Mutating an antibody Fv against superoxide dismutase

The target was superoxide dismutase from Pseudomonadota.

Target sequence: MRILCLDIPAPGASLEKYAPHLNAEALHAWGLYKSGFIRDIYFRQDRPGVAIFLECDSVDEAMSVMAEFPLAKAGLLSFECIPLGSFINWENLFAAEFKNKE

Starting Fv, numbered sequentially along its heavy (H:) and light (L:) chains: VH: QVQLLESGGKLVKPGGSLRLSCAASGFKFRVTPMIWIRQAPGKGLEWISYISALGILQIYADSLMGRFTISRDNAKNSLYLQMNSLRTEDTAVYYCARQYLIRQEGHPNVLAIDHWGQGTLVTVSS VL: DIVMTQSPLSLPVTPGEPASISCRSSQSLVGFNGNDMLEWYLQKPGQSPQLLIYLASNRFSGVPDRFSGSGSGTDFTLKISRVEAEDAGVYYCMQDELGRFTFGGGTKVEIK

None of these binders was made or tested, and all structures and binding effects are predictions.

The first step was H:I56L + L:F32I, and its predicted affinity trailed that of the baseline, the best design so far. In CDR-H2, H:Ile56 had rested against Leu27 and Gly31 (residues without a prefix are the target's), whereas leucine reached only Gly31. In CDR-L1, L:Phe32 had covered Ala10, Gly12, Ala13, Lys17 and Leu76 and formed a backbone hydrogen bond with Ala74. The smaller isoleucine retained only Lys17 and Leu76. Either loss of packing could have mattered.

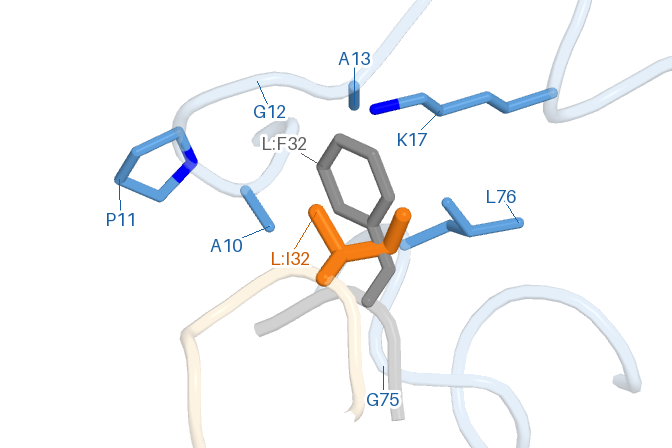
L:F32I near target Ala10, Gly12, Ala13, Lys17 and Leu76, with the old side chain gray, the new one orange and target residues blue. Here and below, any dashes link polar atoms that lie close in one sampled model; a bond that most other predictions lack is treated as absent in the text.

With H:R30I + H:L101R, the model indicated that affinity probably dropped. H:Arg30 in CDR-H1 had touched Phe37 and formed salt bridges with Asp57 and Glu61, and isoleucine kept only the Phe37 contact. In CDR-H3, H:Leu101 had lain against Met63 and Ala67. Arginine there met Met63 and Ser64 and paired with Asp60, while its neighbor H:Arg103 lost Met63. Since H:Arg103 already paired with Asp60, the added charge may have offered little compensation.

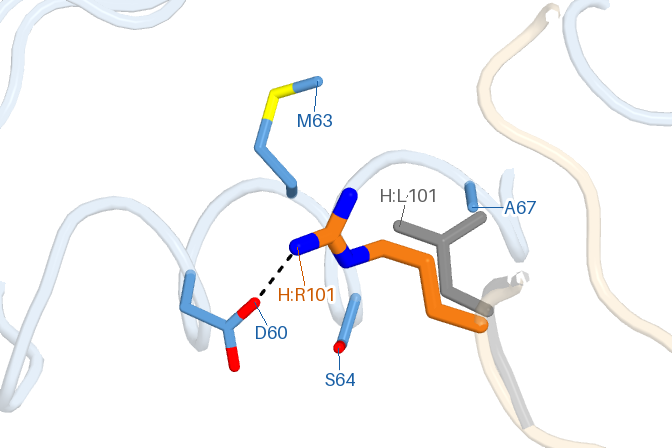
H:L101R near target Asp60, Met63, Ser64 and Ala67.

The H:R30K + L:L98V variant underperformed the baseline in predicted binding. Lysine preserved the charge at H:30 but only grazed Phe37, Asp57 and Glu61, suggesting that arginine's reach and broad guanidinium group mattered. In CDR-L3, valine extended the Lys73 contact of L:Leu98 to Pro70 and Ala74. H:Gln99 also gained a hydrogen bond to Lys73, and H:Leu54 lost Ser35. The weakened salt bridges were a plausible cause of the decline.

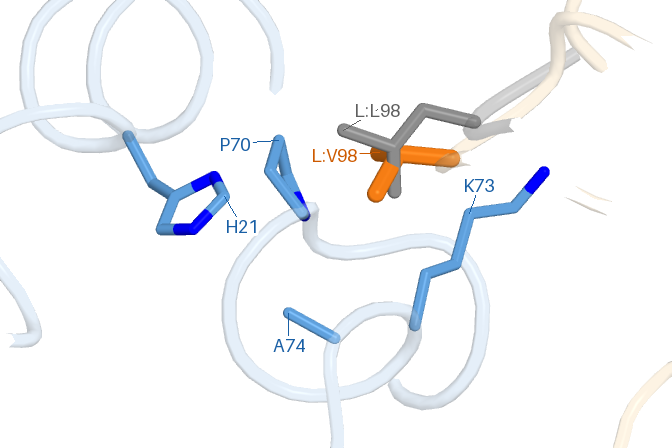
L:L98V near target Pro70, Lys73 and Ala74.

When H:V31T + H:I56M was put into the binder, predicted affinity roughly held. H:Val31 in CDR-H1 had touched Phe37, Glu61, Ser64 and Val65, and the similarly shaped threonine kept all but Ser64. Methionine at H:56 kept Gly31 and lost Leu27. These contacts appeared expendable, but the baseline was retained.

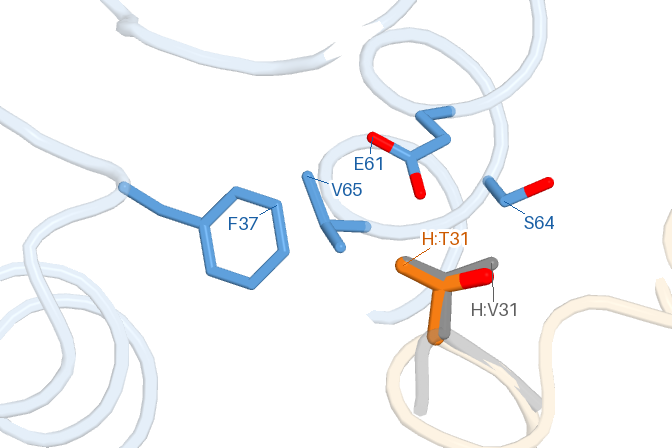
H:V31T near target Phe37, Glu61, Ser64 and Val65.

Were the binder to carry H:L111V, its affinity would be expected to fall sharply. H:Leu111 in CDR-H3 had sat against Ala67 and Glu68 on a target helix. The variant could not be placed reliably on the target, so its contacts were unknown. Valine is shorter and branches next to the backbone, which may have spoiled the fit or the loop's shape.

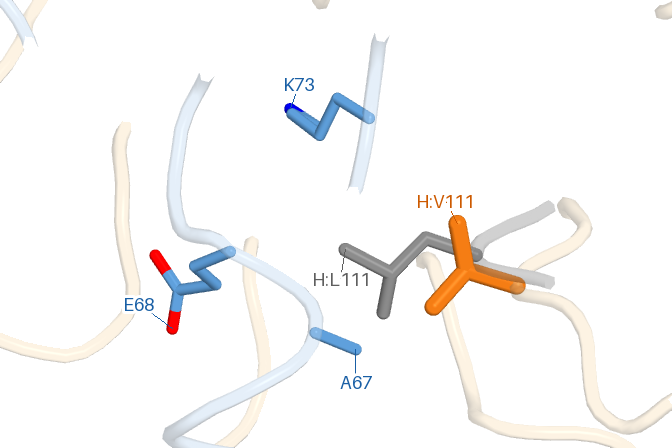
H:L111V with target Ala67, Glu68 and Lys73.

The affinity predicted for H:L111F + L:N58K about equaled that of the baseline, which stayed in place. Phenylalanine kept Ala67 and Glu68 and added Ser64, but the hydrogen bonds from H:Tyr50 to Glu68 and from L:Phe32 to Ala74 disappeared. The gain and losses may have canceled. Position L:58, in CDR-L2, made no consistent contact as either asparagine or lysine.

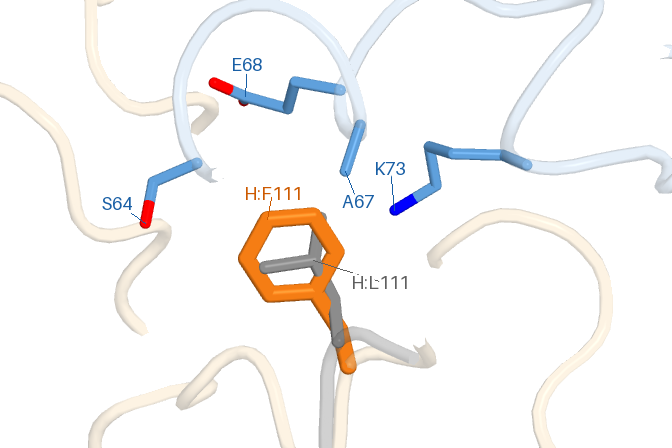
H:L111F near target Ser64, Ala67, Glu68 and Lys73.

According to the model, L:L98M probably boosted affinity, and it joined the baseline. Leucine had touched only Lys73, while methionine also reached Pro70. Its flexible, unbranched side chain plausibly fitted against both the proline ring and the hydrocarbon stem of the lysine. Valine had reached Pro70 too, but any benefit could have been masked by the accompanying H:R30K.

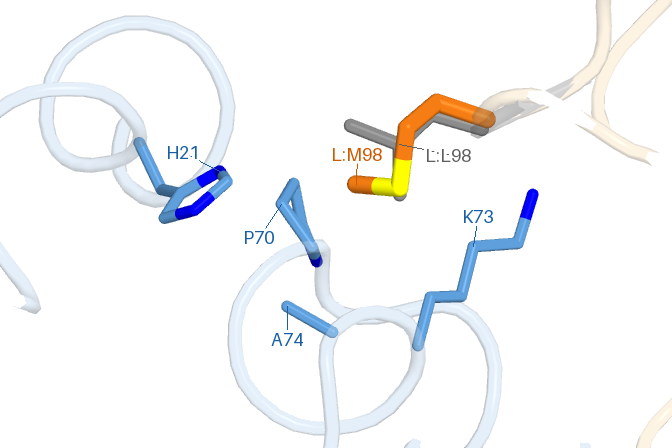
L:L98M near target His21, Pro70, Lys73 and Ala74.

In predicted binding, the H:R103Q + L:F32I variant fell far short of the new baseline. H:Arg103 had formed a salt bridge with Asp60 and leaned on Met63, and the shorter, neutral glutamine scarcely reached either. Isoleucine at L:32 kept Lys17, Gly75 and Leu76 but again gave up Ala10, Gly12, Ala13 and the backbone bond to Ala74. Both chains lost contacts, so the cost could not be assigned to one mutation.

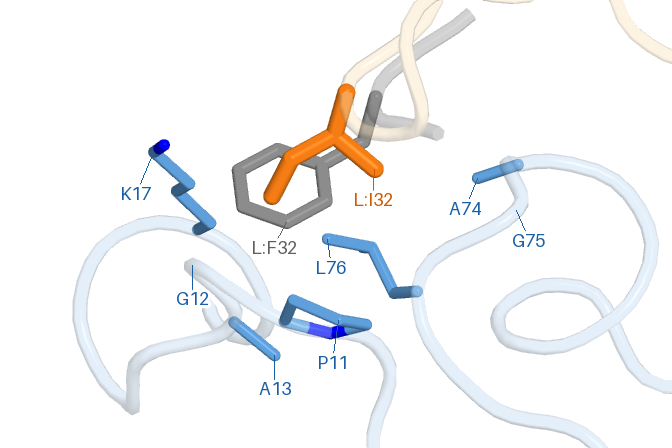
L:F32I near target Gly12, Ala13, Lys17, Ala74 and Leu76.

When H:L111F was introduced alone, computed affinity stayed about level, and the mutation was not kept. Like leucine, phenylalanine touched Ala67 and Glu68, although the bond between L:Phe32 and Ala74 was again lost. Set beside H:L111V, this suggested that the site tolerated extra bulk better than a short, beta-branched side chain.

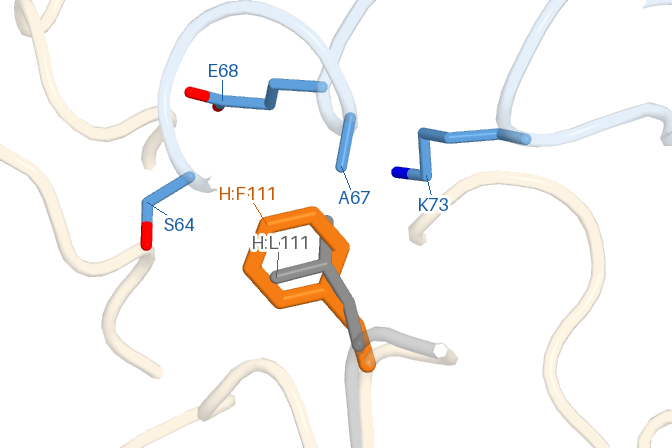
H:L111F near target Ser64, Ala67, Glu68 and Lys73.

A binder carrying H:R30E would be expected to lose affinity. Glutamate gave up arginine's Phe37 contact and its salt bridges to Asp57 and Glu61, and placed a negative charge close to Glu61. Nearby, Ser64 exchanged its contact with H:Val31 for one with H:Leu101. This single mutation supported the inference from isoleucine and lysine that the acidic patch favored arginine.

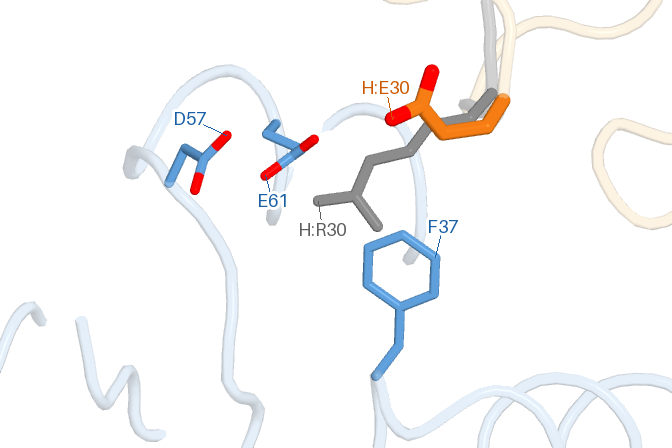
H:R30E near target Phe37, Asp57 and Glu61.

H:Y50P + H:L111Y conferred a predicted affinity below the baseline's. H:Tyr50 in CDR-H2 had hydrogen-bonded to Lys73, whereas proline made no lasting contact and may have strained the local backbone. Tyrosine at H:111 kept Ala67 and Glu68 and added a hydrogen bond to the backbone of Ser64. H:Leu57 picked up Ala24 and Leu27, but H:Leu101 lost Met63 and L:Phe32 lost its bond to Ala74. With the changes so widespread, neither mutation could be judged separately.

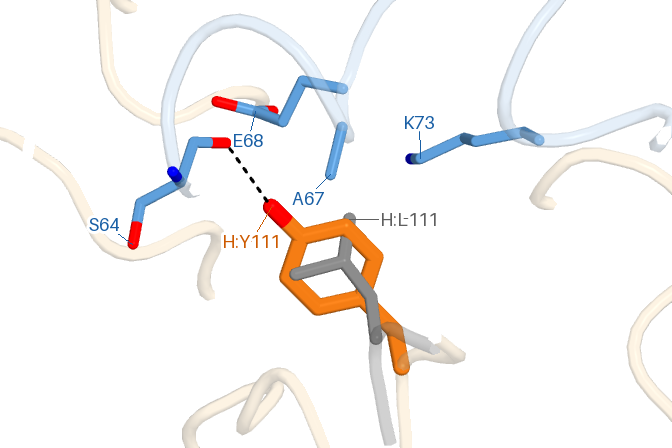
H:L111Y near target Ser64, Ala67, Glu68 and Lys73.

By the model's estimate, H:Y50E + H:L54K probably lowered affinity greatly. In the baseline, H:Tyr50 bonded to Lys73, and H:Leu54 of CDR-H2 lay against Gly31, Leu32 and Ser35. The variant yielded no trustworthy binding geometry, so contacts could not explain the result. Placing lysine against an uncharged helix face, or glutamate within reach of Glu68, might have been costly.

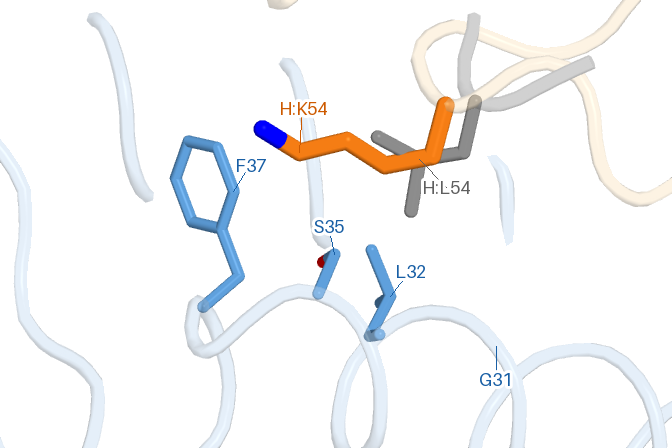
H:L54K with target Gly31, Leu32, Ser35 and Phe37.

Modelled binding of the H:L54W + H:L101I variant lagged far behind the baseline. Tryptophan kept Leu32 and Ser35 but lost Gly31, while isoleucine kept Met63 and traded Ala67 for Ser64. Elsewhere, H:Ile56 gained His28 and Leu32, and H:Lys28 came against Asp57. However, H:Arg30 lost Phe37 and its salt bridge to Glu61, and H:Val31 lost Ser64. The bulky indole or the altered branching at H:101 may have shifted the binder away from these contacts.

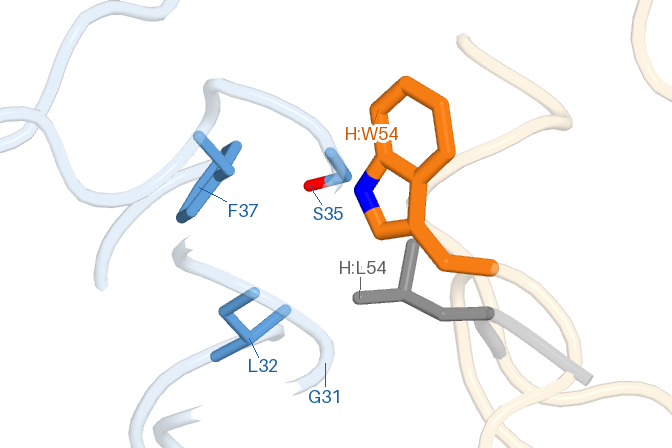
H:L54W near target Gly31, Leu32, Ser35 and Phe37.

When H:L101I + H:L111I went into the binder, predicted affinity fell steeply. These leucines had together covered Met63, Ala67 and Glu68, and the variant had no dependable pose. Isoleucine matches leucine in size but, like valine, branches at the beta carbon. Shape therefore seemed to matter in CDR-H3 beyond hydrophobicity, although neither isoleucine was tried alone.

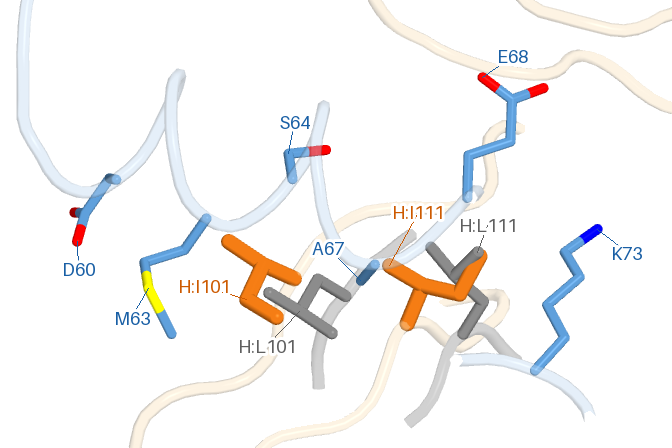
H:L101I + H:L111I with target Met63, Ser64, Ala67 and Glu68.

Were H:P33Y added, affinity would be expected to drop severely. H:Pro33 in CDR-H1 had sat against Glu68, and the model could not place the tyrosine variant with confidence. The large ring may have lacked room beside the target helix, or the loop may have needed proline's rigidity.

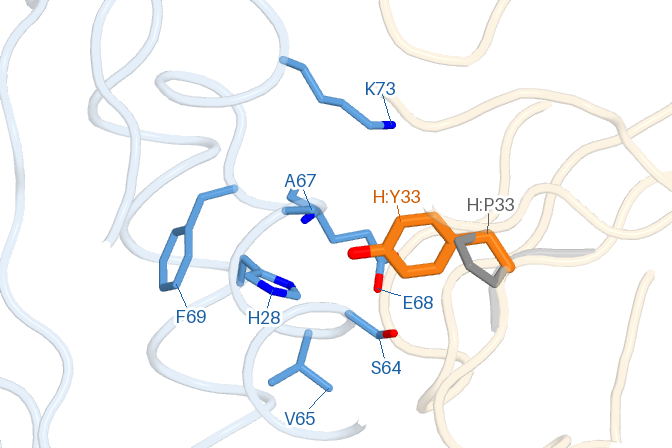
H:P33Y laid onto the earlier design's pose, near target Ser64, Val65, Glu68 and Phe69.

The predicted affinity of H:V31A + L:G99N exceeded that of the baseline, and both mutations were carried forward. Alanine kept Glu61 while giving up Phe37, Ser64 and Val65. In CDR-L3, L:Gly99 had only brushed Lys73, but asparagine hydrogen-bonded to it. L:Asp96 also gained a salt bridge to Lys73, H:Tyr50 lost its bond to that lysine, and H:Lys28 settled against Asp57. The new polar partners for Lys73 offered a plausible explanation, though a contribution from the smaller H:31 could not be excluded.

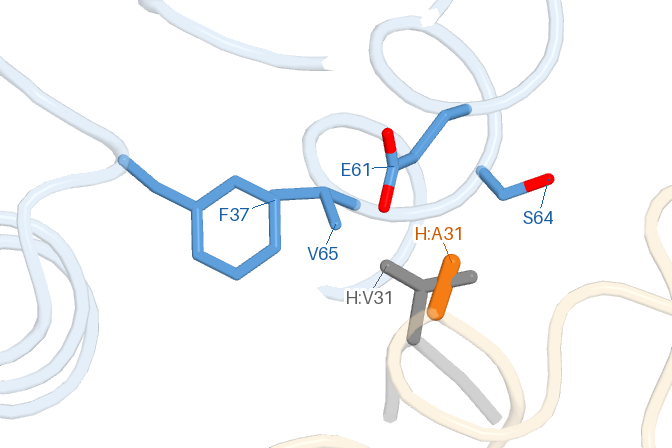
H:V31A near target Phe37, Glu61, Ser64 and Val65.

In the model, H:L54S + L:N58K probably raised affinity further, and the pair entered the baseline. H:Leu54 by then touched only Leu32, and serine touched Gly31 instead. Glycine leaves a helix backbone exposed, so a small side chain may have allowed a closer approach, consistent with the poor results of the variants carrying lysine or tryptophan there. L:58 again made no stable contact, but an indirect effect of its added charge remained possible.

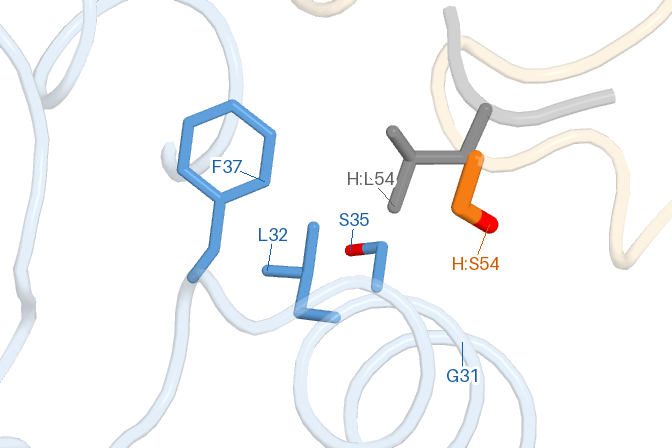
H:L54S near target Gly31, Leu32, Ser35 and Phe37.

The best design overall carried H:V31A + H:L54S + L:N58K + L:L98M + L:G99N. It was predicted to bind far better than the starting Fv, with a confidently modelled interface.

Final sequence: VH: QVQLLESGGKLVKPGGSLRLSCAASGFKFRATPMIWIRQAPGKGLEWISYISASGILQIYADSLMGRFTISRDNAKNSLYLQMNSLRTEDTAVYYCARQYLIRQEGHPNVLAIDHWGQGTLVTVSS VL: DIVMTQSPLSLPVTPGEPASISCRSSQSLVGFNGNDMLEWYLQKPGQSPQLLIYLASKRFSGVPDRFSGSGSGTDFTLKISRVEAEDAGVYYCMQDEMNRFTFGGGTKVEIK

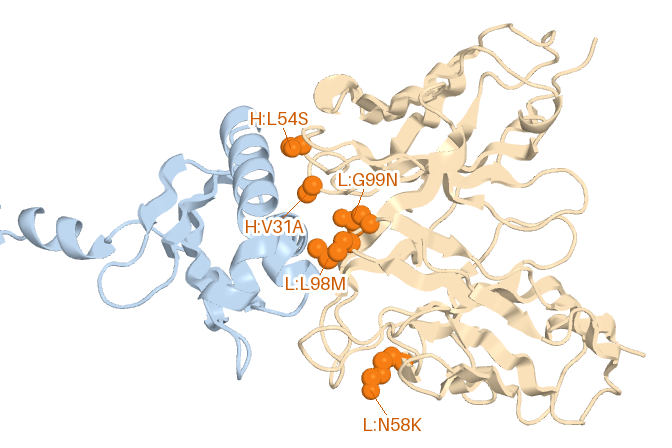
The whole final complex, with the target pale blue, the binder pale orange and side chains that differ from the start as orange spheres.

Taken together, the predictions favored positive charges facing the target's acidic residues: H:Arg30 at Asp57 and Glu61, H:Lys28 at Asp57, and H:Arg103 at Asp60. Along the helix from Met63 to Glu68, they favored H:Pro33, H:Leu101 and either leucine or phenylalanine at H:111, with the backbone of H:Ala53 bonding to Glu68. Around Lys73, they favored flexible hydrophobic packing from L:Met98 and polar partners in L:Asp96 and L:Asn99. The broad ring of L:Phe32 appeared to suit the loops around Gly12 and Leu76, and small residues at H:31 and H:54 featured in improved variants.

The clearest things to avoid were glutamate at H:30, tyrosine at H:33 and valine at H:111, each predicted to weaken binding on its own. Evidence from paired mutations also argued, less firmly, against other replacements of H:Arg30, large residues at H:54, isoleucine at H:101, H:111 or L:32, proline or glutamate at H:50, and removing the charge at H:103.